Engineer: The target is a Mop domain-containing protein from Leptospira perolatii, possibly just one domain of it: MKTIERNQFYGKVKRIQKGAVNSAISILLKGDQEIVATITNQSVINLGLKSGSDVYALIKASFALLSTDLEQSISSENRLIGKVSSISKGAVNDEIVVEVNGGNKLTSIITSEARKDLNLIVGNDVCAFFNASSVILALD

The starting binder is a nanobody, numbered sequentially along its chain: QVQLQESGGGLVQAGGSLRLSCVASGRDDDLDWAVWFRQAPGKERKFVAAIQDDWSAKAESVKGRFTISRDNAKNTVHLQMNSLKPEDTAVYYCHSQDDEPFDDYWGKGTQVTVSS

In silico complex, binder last:
């Protein structure tokens, strides 16, 4: 199966917090994990987003950062904890698949140097971070 | 400020093909993120396909029939639509986001009509 669903998470809109020009959209994923997306107020209208809307969230793999420090306080809006389930080595970049708590899979693309610096192997506990502005929302 | 302009819509018989284009202008930045949505009368805008650099995703309903691509100049994204069905009838919108400063953009849309 192609990872056309690479970082494509299905969920329901839990809350829409409207700001002056942008809204923060809280999305409940399977397994009770939550993520936050930022979109413009106009996009909320264009997409017809409401609490309870079924959505999928698309996250570019190169925007997902990894850390092995599971206790560190991080300022990113999104933080998902999981285990490394696979590592696919490339020439310069490696593809790391993390099975996050709740059963979702998150792909991160990092340099081979970063993977080595983190000492990542399959089975390690990791924390994935990404900003709310790095999430594209789509309705089915 | 970025402006998005769709083109390539029209009337086509079921089983036919169309190629949509979305051209970004107004800044020198590449079109790093591009998403095609479609809106049938009385419905919300629904996801069709997305491209980010060398990554892409498609809605299940169009898998195997539609292909999203970006040209070498990276300011133009295409949606190749094959094996069109009447249920593909919609206004097709191009959408993109910038993350610093954050903003998102919609084109004006291009009508696709598929007759039986």
């Amino acid at each position: 199966m192609k990872t056309i669903e690479r970082n494509q998470f299905y969920g329901k809109v839990k809350r829409i917090q409207k700001g002056a020009v942008n809204s923060a959209i809280s999305i409940l994923l399977k397994g009770d994990q939550e993520i936050v997306a930022t979109i413009t107020n106009q996009s909320v209208i264009n997409l017809g987003l409401k609490s309870g809307s079924d959505v999928y969230a698309l996250i570019k793999a190169s925007f997902a950062l990894l850390s092995t420090d599971l206790e560190q306080s991080i300022s990113s809006e999104n933080r998902l904890i999981g285990k490394v389930s696979s590592i696919s080595k490339g020439a310069v970049n490696d593809e790391i698949v993390v099975e996050v708590n709740g059963g979702n899979k998150l792909t991160s693309i990092i340099t081979s140097e970063a993977r080595k610096d983190l000492n990542l192997i399959v089975g390690n506990d990791v924390c994935a971070f990404f900003n709310a502005s790095s999430v594209i929302l789509a309705l089915d | 400020q970025v402006q998005l302009q769709e083109s390539g819509g029209g009337l086509v018989q079921a089983g036919g093909s169309l190629r949509l284009s979305c051209v970004a202008s107004g800044r020198d930045d590449d079109l790093d993120w591009a998403v095609w949505f479609r809106q049938a009368p009385g419905k919300e805008r629904k996801f069709v396909a997305a491209i980010q650099d060398d990554w892409s995703a498609k809605a299940e309903s169009v898998k195997g029939r539609f292909t999203i691509s970006r040209d070498n100049a990276k300011n133009t994204v295409h949606l190749q639509m094959n094996s069109l069905k009447p249920e593909d009838t919609a206004v097709y919108y191009c959408h993109s986001q910038d993350d610093e400063p954050f903003d998102d953009y919609w084109g004006k849309g291009t009508q696709v009509t598929v007759s039986s």

Where do they meet?

Analyst: Every structure and outcome here is computed, and nothing is measured. The binder's CDR3 lies against target Asn22, Thr38 to Thr40, Ser43 and Ser133. CDR1 covers target Phe63 and Ser134 to Ile136, while CDR2 faces the positively charged Arg6 and Lys60. The framework rests on target Asn46 to Gly48, Ala138 and Leu139. This design is our reference until a mutant beats it.

Engineer: What's the outcome of editing the binder's alanine 57 to serine, aspartate 103 to asparagine and aspartate 104 to asparagine?

Analyst: A large reduction in predicted binding, with no reliable pose. Binder Ala57 and Asp103 only graze the target, but Asp104 hydrogen-bonds to target Thr40 and Ser43. Asparagine is an uncharged, weaker acceptor, so that edit is my main suspect.

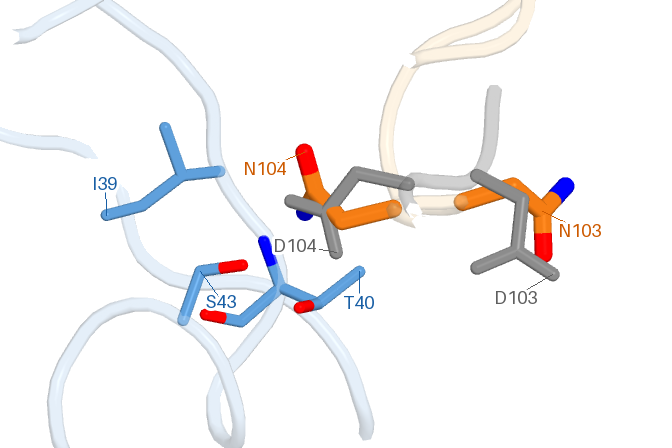
Aspartates 103 and 104 to asparagine, overlaid on the reference pose near target Thr40 and Ser43, with old side chains gray, new ones orange and target residues blue. Throughout, dashed lines are the polar contacts of just the one model drawn; only those that persist from model to model count as bonds in the text.

Engineer: Is glutamine 97 to proline a gain or a loss?

Analyst: Seemingly a large loss, and the modelled pose becomes uncertain. Binder Gln97, in CDR3, only brushes target Ile39, Ser133, Val135 and Ile136. Such light contacts explain little, but proline restricts the backbone and may distort the loop.

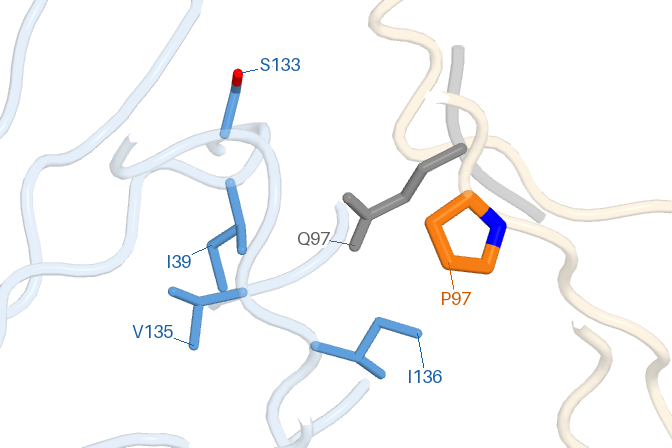
Glutamine 97 to proline, beside target Ile39, Ser133, Val135 and Ile136.

Engineer: Does phenylalanine 102 to methionine, with aspartate 104 to isoleucine, hurt binding?

Analyst: Yes, badly, in a prediction that finds no dependable placement. Binder Phe102 normally nestles against target Asn22, Thr38, Ile39 and Ser133. Methionine lacks its flat ring, and isoleucine cannot make Asp104's hydrogen bonds. Either could be responsible.

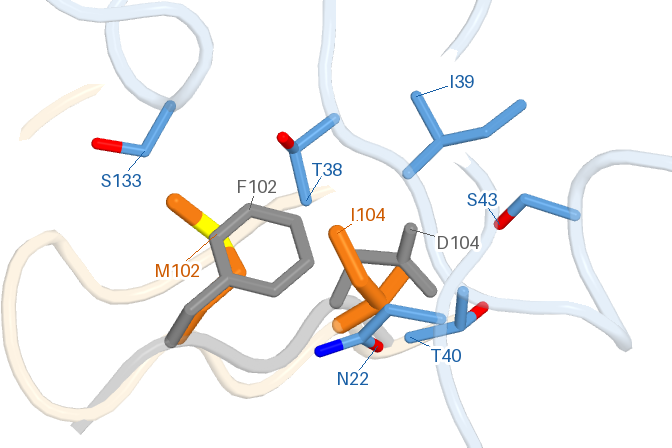
Phenylalanine 102 to methionine and aspartate 104 to isoleucine, overlaid on the reference pose near target Thr38 to Thr40.

Engineer: Is it favourable to change aspartate 99 to glutamate, phenylalanine 102 to tyrosine and aspartate 103 to serine?

Analyst: Unfavourable, as computed, and the pose is unsettled. Both binder aspartates make only slight contact, Asp99 with target Phe63 and Ser133. Tyrosine's hydroxyl may not fit where Phe102 sits, though these edits can't be separated.

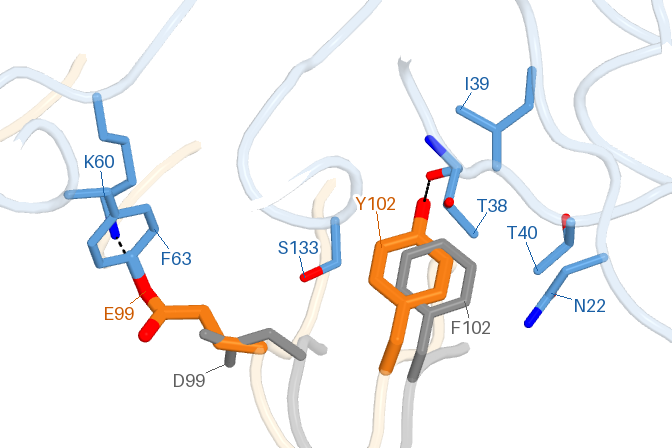
Phenylalanine 102 to tyrosine and aspartate 99 to glutamate, near target Thr38, Phe63 and Ser133.

Engineer: Would aspartate 103 to tyrosine plus aspartate 104 to leucine be preferred over the reference?

Analyst: No, the reference is predicted to bind far better, and the mutant has no clear pose. It loses two charges, and leucine offers nothing to the hydroxyls of target Thr40 and Ser43, which probably matters.

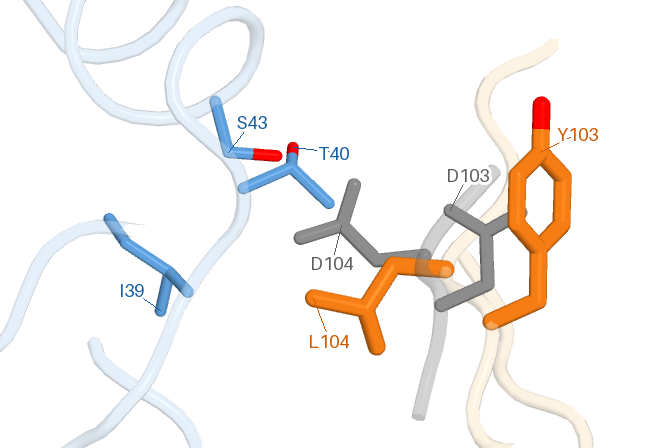
Aspartate 104 to leucine and aspartate 103 to tyrosine, overlaid on the reference pose near target Thr40 and Ser43.

Engineer: What comes of tryptophan 55 to tyrosine, alanine 57 to leucine and aspartate 99 to glutamine?

Analyst: A predicted improvement. In CDR2, Tyr55 keeps tryptophan's packing against target Arg6 and adds a hydrogen bond to its backbone. Leu57 reaches target Glu5 and Leu58. In CDR3, Gln99 lies against target Phe63 and hydrogen-bonds to Ser133 and Ser134. Binder Trp33 trades target Ser134 for Leu58. Each edit adds contacts, so none gets sole credit, and all three enter the reference.

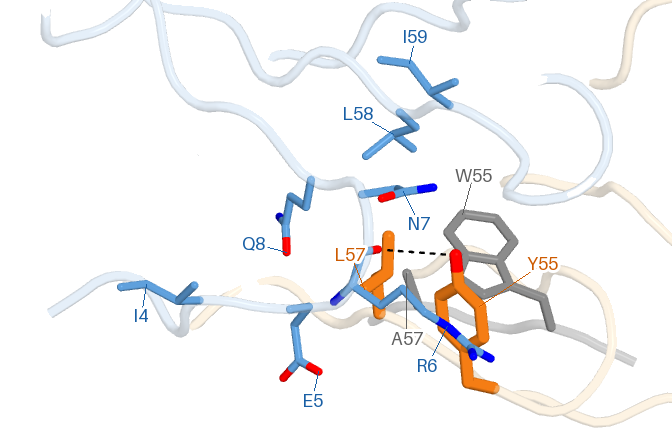
Tryptophan 55 to tyrosine and alanine 57 to leucine, beside target Glu5, Arg6 and Leu58.

Engineer: Gain or loss for phenylalanine 102 to tyrosine with aspartate 104 to valine?

Analyst: A heavy predicted loss, without a trustworthy pose. Valine cannot hydrogen-bond to target Thr40 and Ser43 as aspartate does, and tyrosine may crowd the neighbouring site.

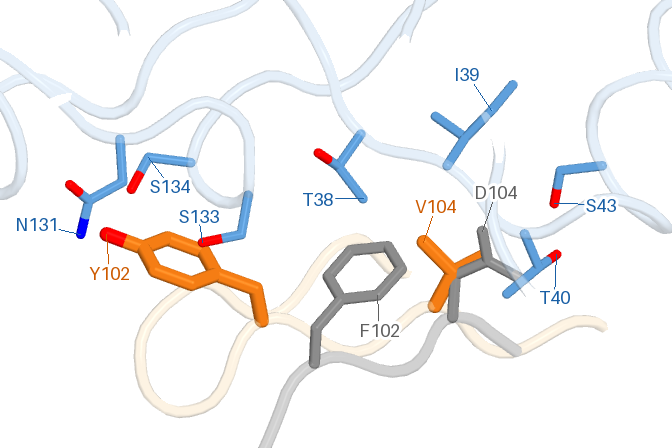
Phenylalanine 102 to tyrosine and aspartate 104 to valine, overlaid on the reference pose near target Thr40, Ser43 and Ser133.

Engineer: Does tyrosine 55 to leucine hurt?

Analyst: Yes, predicted binding drops. Leucine still touches target Arg6 but loses the hydrogen bond to its backbone. Since this edit stands alone, it suggests that aliphatic packing is a poor substitute for a polar contact here.

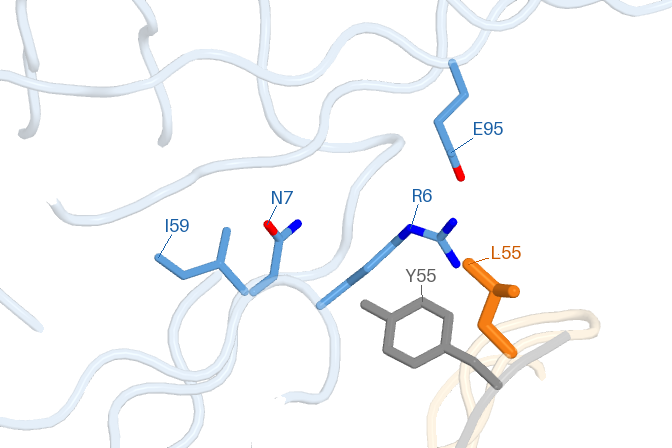
Tyrosine 55 to leucine, beside target Arg6 and Asn7.

Engineer: Favourable or unfavourable: phenylalanine 102 to serine, aspartate 103 to glutamate and aspartate 104 to histidine?

Analyst: Strongly unfavourable in the prediction, with the placement in doubt. Serine is probably too small to cover target Thr38 and Ile39, and histidine puts a bulkier ring where a carboxylate meets target Thr40 and Ser43.

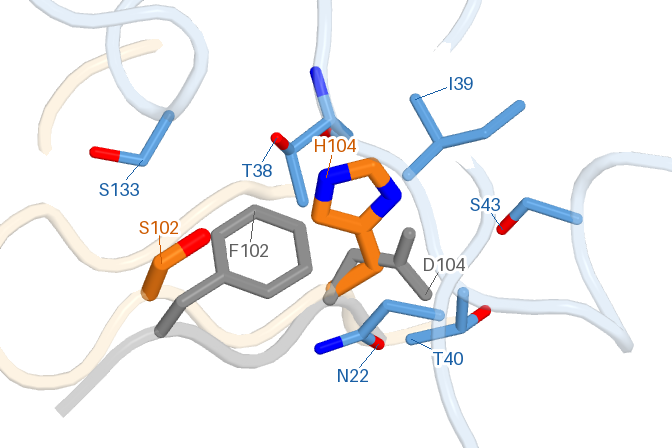
Aspartate 104 to histidine and phenylalanine 102 to serine, overlaid on the reference pose near target Thr38 to Thr40.

Engineer: Would leucine 57 to glutamine be preferred over the reference?

Analyst: Yes, it is predicted to bind better. Glutamine gives up target Leu58, keeps Glu5, and hydrogen-bonds to Gln8 and the Arg6 backbone. Target Glu5 also gains a hydrogen bond from binder Tyr55 and a salt bridge from binder Lys63, while binder Trp33 regains target Ser134. An amide seems to suit this polar stretch, and Gln57 joins the reference.

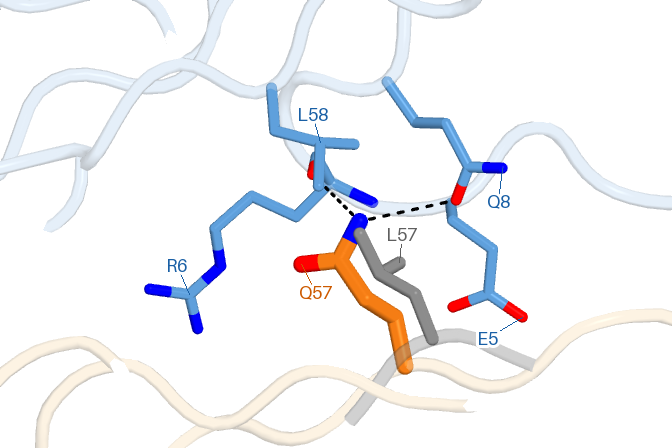
Leucine 57 to glutamine, among target Glu5, Arg6, Gln8 and Leu58.

Engineer: What's the outcome of aspartate 32 to glutamine with glutamine 52 to glutamate?

Analyst: A reduction in predicted binding. Binder position 32 skims target Lys60 either way. Glu52 keeps its contacts with target Lys60 and Ala61 and adds a salt bridge to Arg6, but binder Tyr55 loses its hydrogen bonds to target Glu5 and Arg6. The new bridge may cost more than it brings.

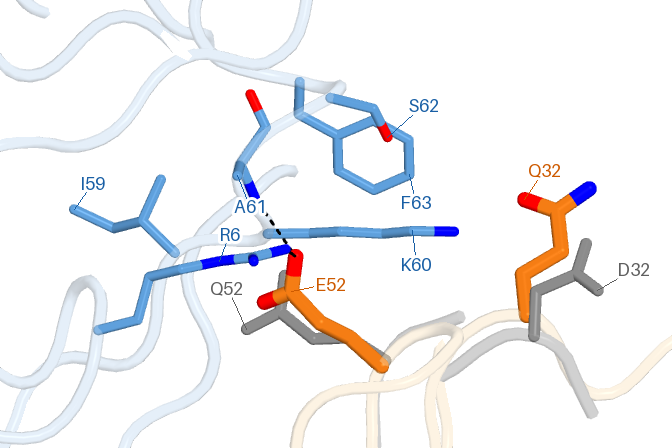
Glutamine 52 to glutamate and aspartate 32 to glutamine, near target Arg6, Lys60 and Ala61.

Engineer: Is aspartate 53 to alanine with phenylalanine 102 to isoleucine a gain or a loss?

Analyst: Seemingly a large loss, with no convincing modelled pose. Alanine removes the salt bridge to target Lys60, and branched isoleucine may fit the Phe102 site poorly. The blame could lie with either.

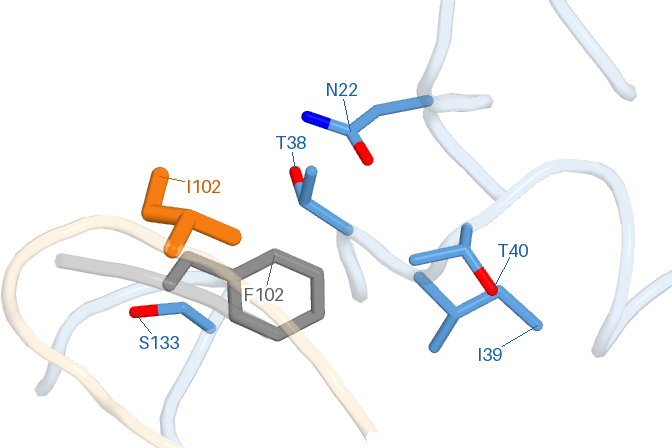
Phenylalanine 102 to isoleucine, near target Asn22, Thr38, Ile39 and Ser133.

Engineer: Does it hurt to change tryptophan 33 to proline, aspartate 53 to glutamate and glutamine 57 to leucine?

Analyst: Yes, predicted binding falls sharply. Binder Trp33 spans target Ile59, Lys60, Phe63 and Ser134 to Ile136, whereas proline reaches only Ile136. Glu53 loses the salt bridge to target Lys60, though it hydrogen-bonds to the Ala61 backbone. Leu57 finds other packing but drops glutamine's hydrogen bonds. Small gains elsewhere apparently can't compensate.

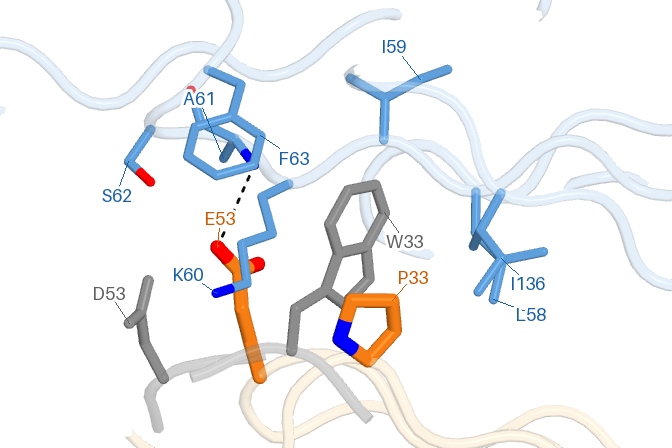
Tryptophan 33 to proline and aspartate 53 to glutamate, near target Lys60, Phe63 and Ile136.

Engineer: Are tryptophan 33 to histidine, tyrosine 55 to phenylalanine and phenylalanine 102 to tyrosine favourable together?

Analyst: Very unfavourable, as computed, and no pose is secure. Histidine has less surface to offer target Ile136 and its neighbours, Phe55 lacks a hydroxyl for target Glu5 and Arg6, and Tyr102 adds one to a packed site. All could contribute.

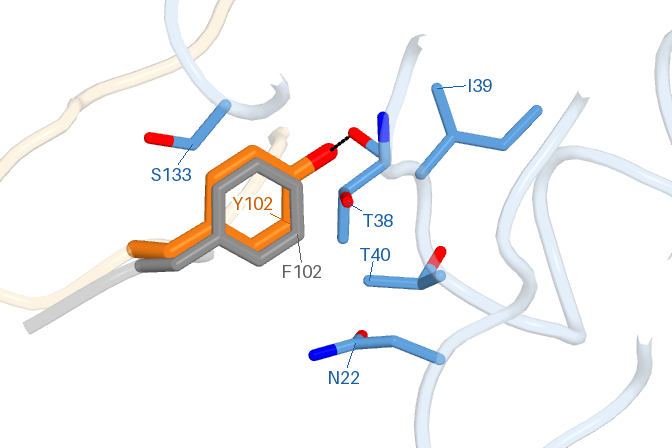
Phenylalanine 102 to tyrosine, near target Thr38, Ile39 and Ser133.

Engineer: Would alanine 50 to proline, lysine 58 to leucine and phenylalanine 102 to tryptophan be preferred?

Analyst: No, the reference is expected to bind far better, and the mutant's position is uncertain. Binder Ala50 and Lys58 only graze target Leu58 and Glu5, respectively. Proline may disturb the fold, or tryptophan may overfill the Phe102 site.

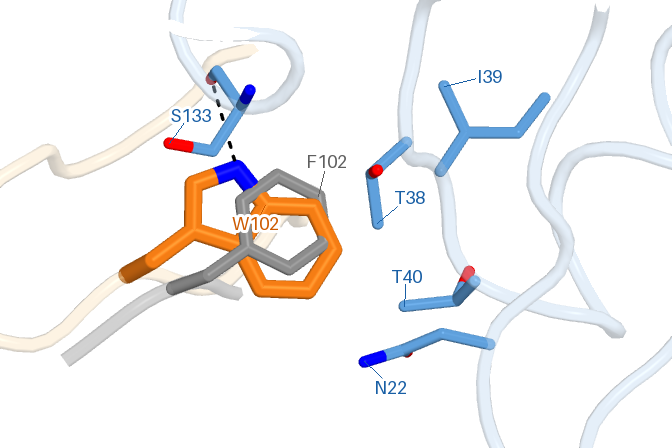
Phenylalanine 102 to tryptophan, near target Asn22, Thr38 and Ile39.

Engineer: What's the outcome of tyrosine 55 to glutamate with glutamine 57 to histidine?

Analyst: An improvement in predicted binding. Glu55 trades tyrosine's hydrogen bonds for a salt bridge to target Arg6 and a hydrogen bond to the Ala61 backbone, and it touches Lys60. An acid plausibly suits those basic neighbours. His57 loses the bond to target Arg6 but keeps the one to Gln8, and packs against Glu5, Gln8 and Leu58. Binder Asp54 and Arg45 gain backbone bonds to target Ile4 and Asn46, though binder Trp33 and Val35 lose some packing. Both edits enter the reference, sharing the credit.

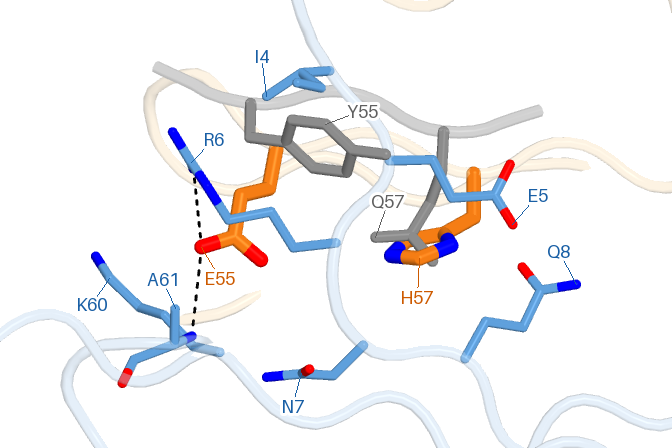
Glutamine 57 to histidine and tyrosine 55 to glutamate, near target Arg6, Gln8 and Lys60.

Engineer: And phenylalanine 102 to leucine: gain or loss?

Analyst: A large predicted loss. Leucine still meets target Asn22, Thr38 and Ile39 but misses Ser133. Farther away, binder Glu44 and Arg45 lose contacts along target Asn46 to Gly48. This lone edit suggests that the ring's size and shape help seat the whole nanobody.

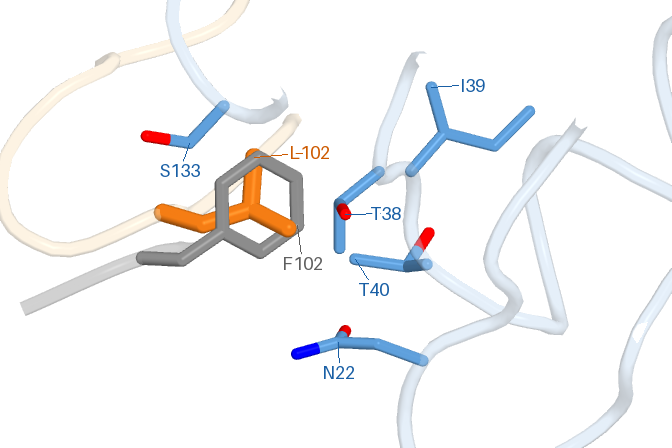
Phenylalanine 102 to leucine, near target Asn22, Thr38, Ile39 and Ser133.

Engineer: Which design comes out best overall?

Analyst: The one carrying Glu55, His57 and Gln99, predicted to bind far better than the start and with a confident interface: QVQLQESGGGLVQAGGSLRLSCVASGRDDDLDWAVWFRQAPGKERKFVAAIQDDESHKAESVKGRFTISRDNAKNTVHLQMNSLKPEDTAVYYCHSQDQEPFDDYWGKGTQVTVSS

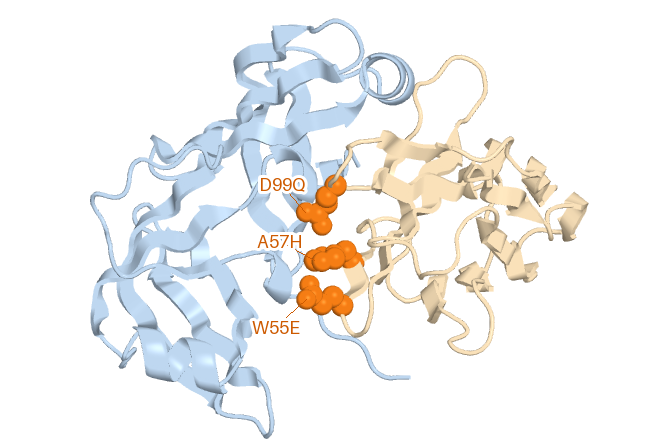
The final complex, with the target pale blue, the binder pale orange and side chains that differ from the start as orange spheres.

Engineer: So what does this target want from a binder?

Analyst: In CDR3, the predictions favor phenylalanine at 102 against target Thr38, Ile39 and Ser133, and aspartate at 104 for target Thr40 and Ser43. Every mutant altering either fares worse, though Asp104 never changes alone. Glutamine at 99 appears to suit target Ser133 and Ser134.

In CDR2, they favor acids at 53 and 55, as aspartate and glutamate facing target Lys60 and Arg6, and a residue at 57 that both packs and hydrogen-bonds to target Gln8. Binder Trp33 supplies broad packing on target Lys60 and Ile136, while framework Phe37, Phe47 and Trp106 cover the hydrophobic patches at target Leu47 and Ala138.

They argue against proline at 97, leucine at 55 or 102, and, less certainly, a smaller residue at 33 or an added charge that displaces existing hydrogen bonds.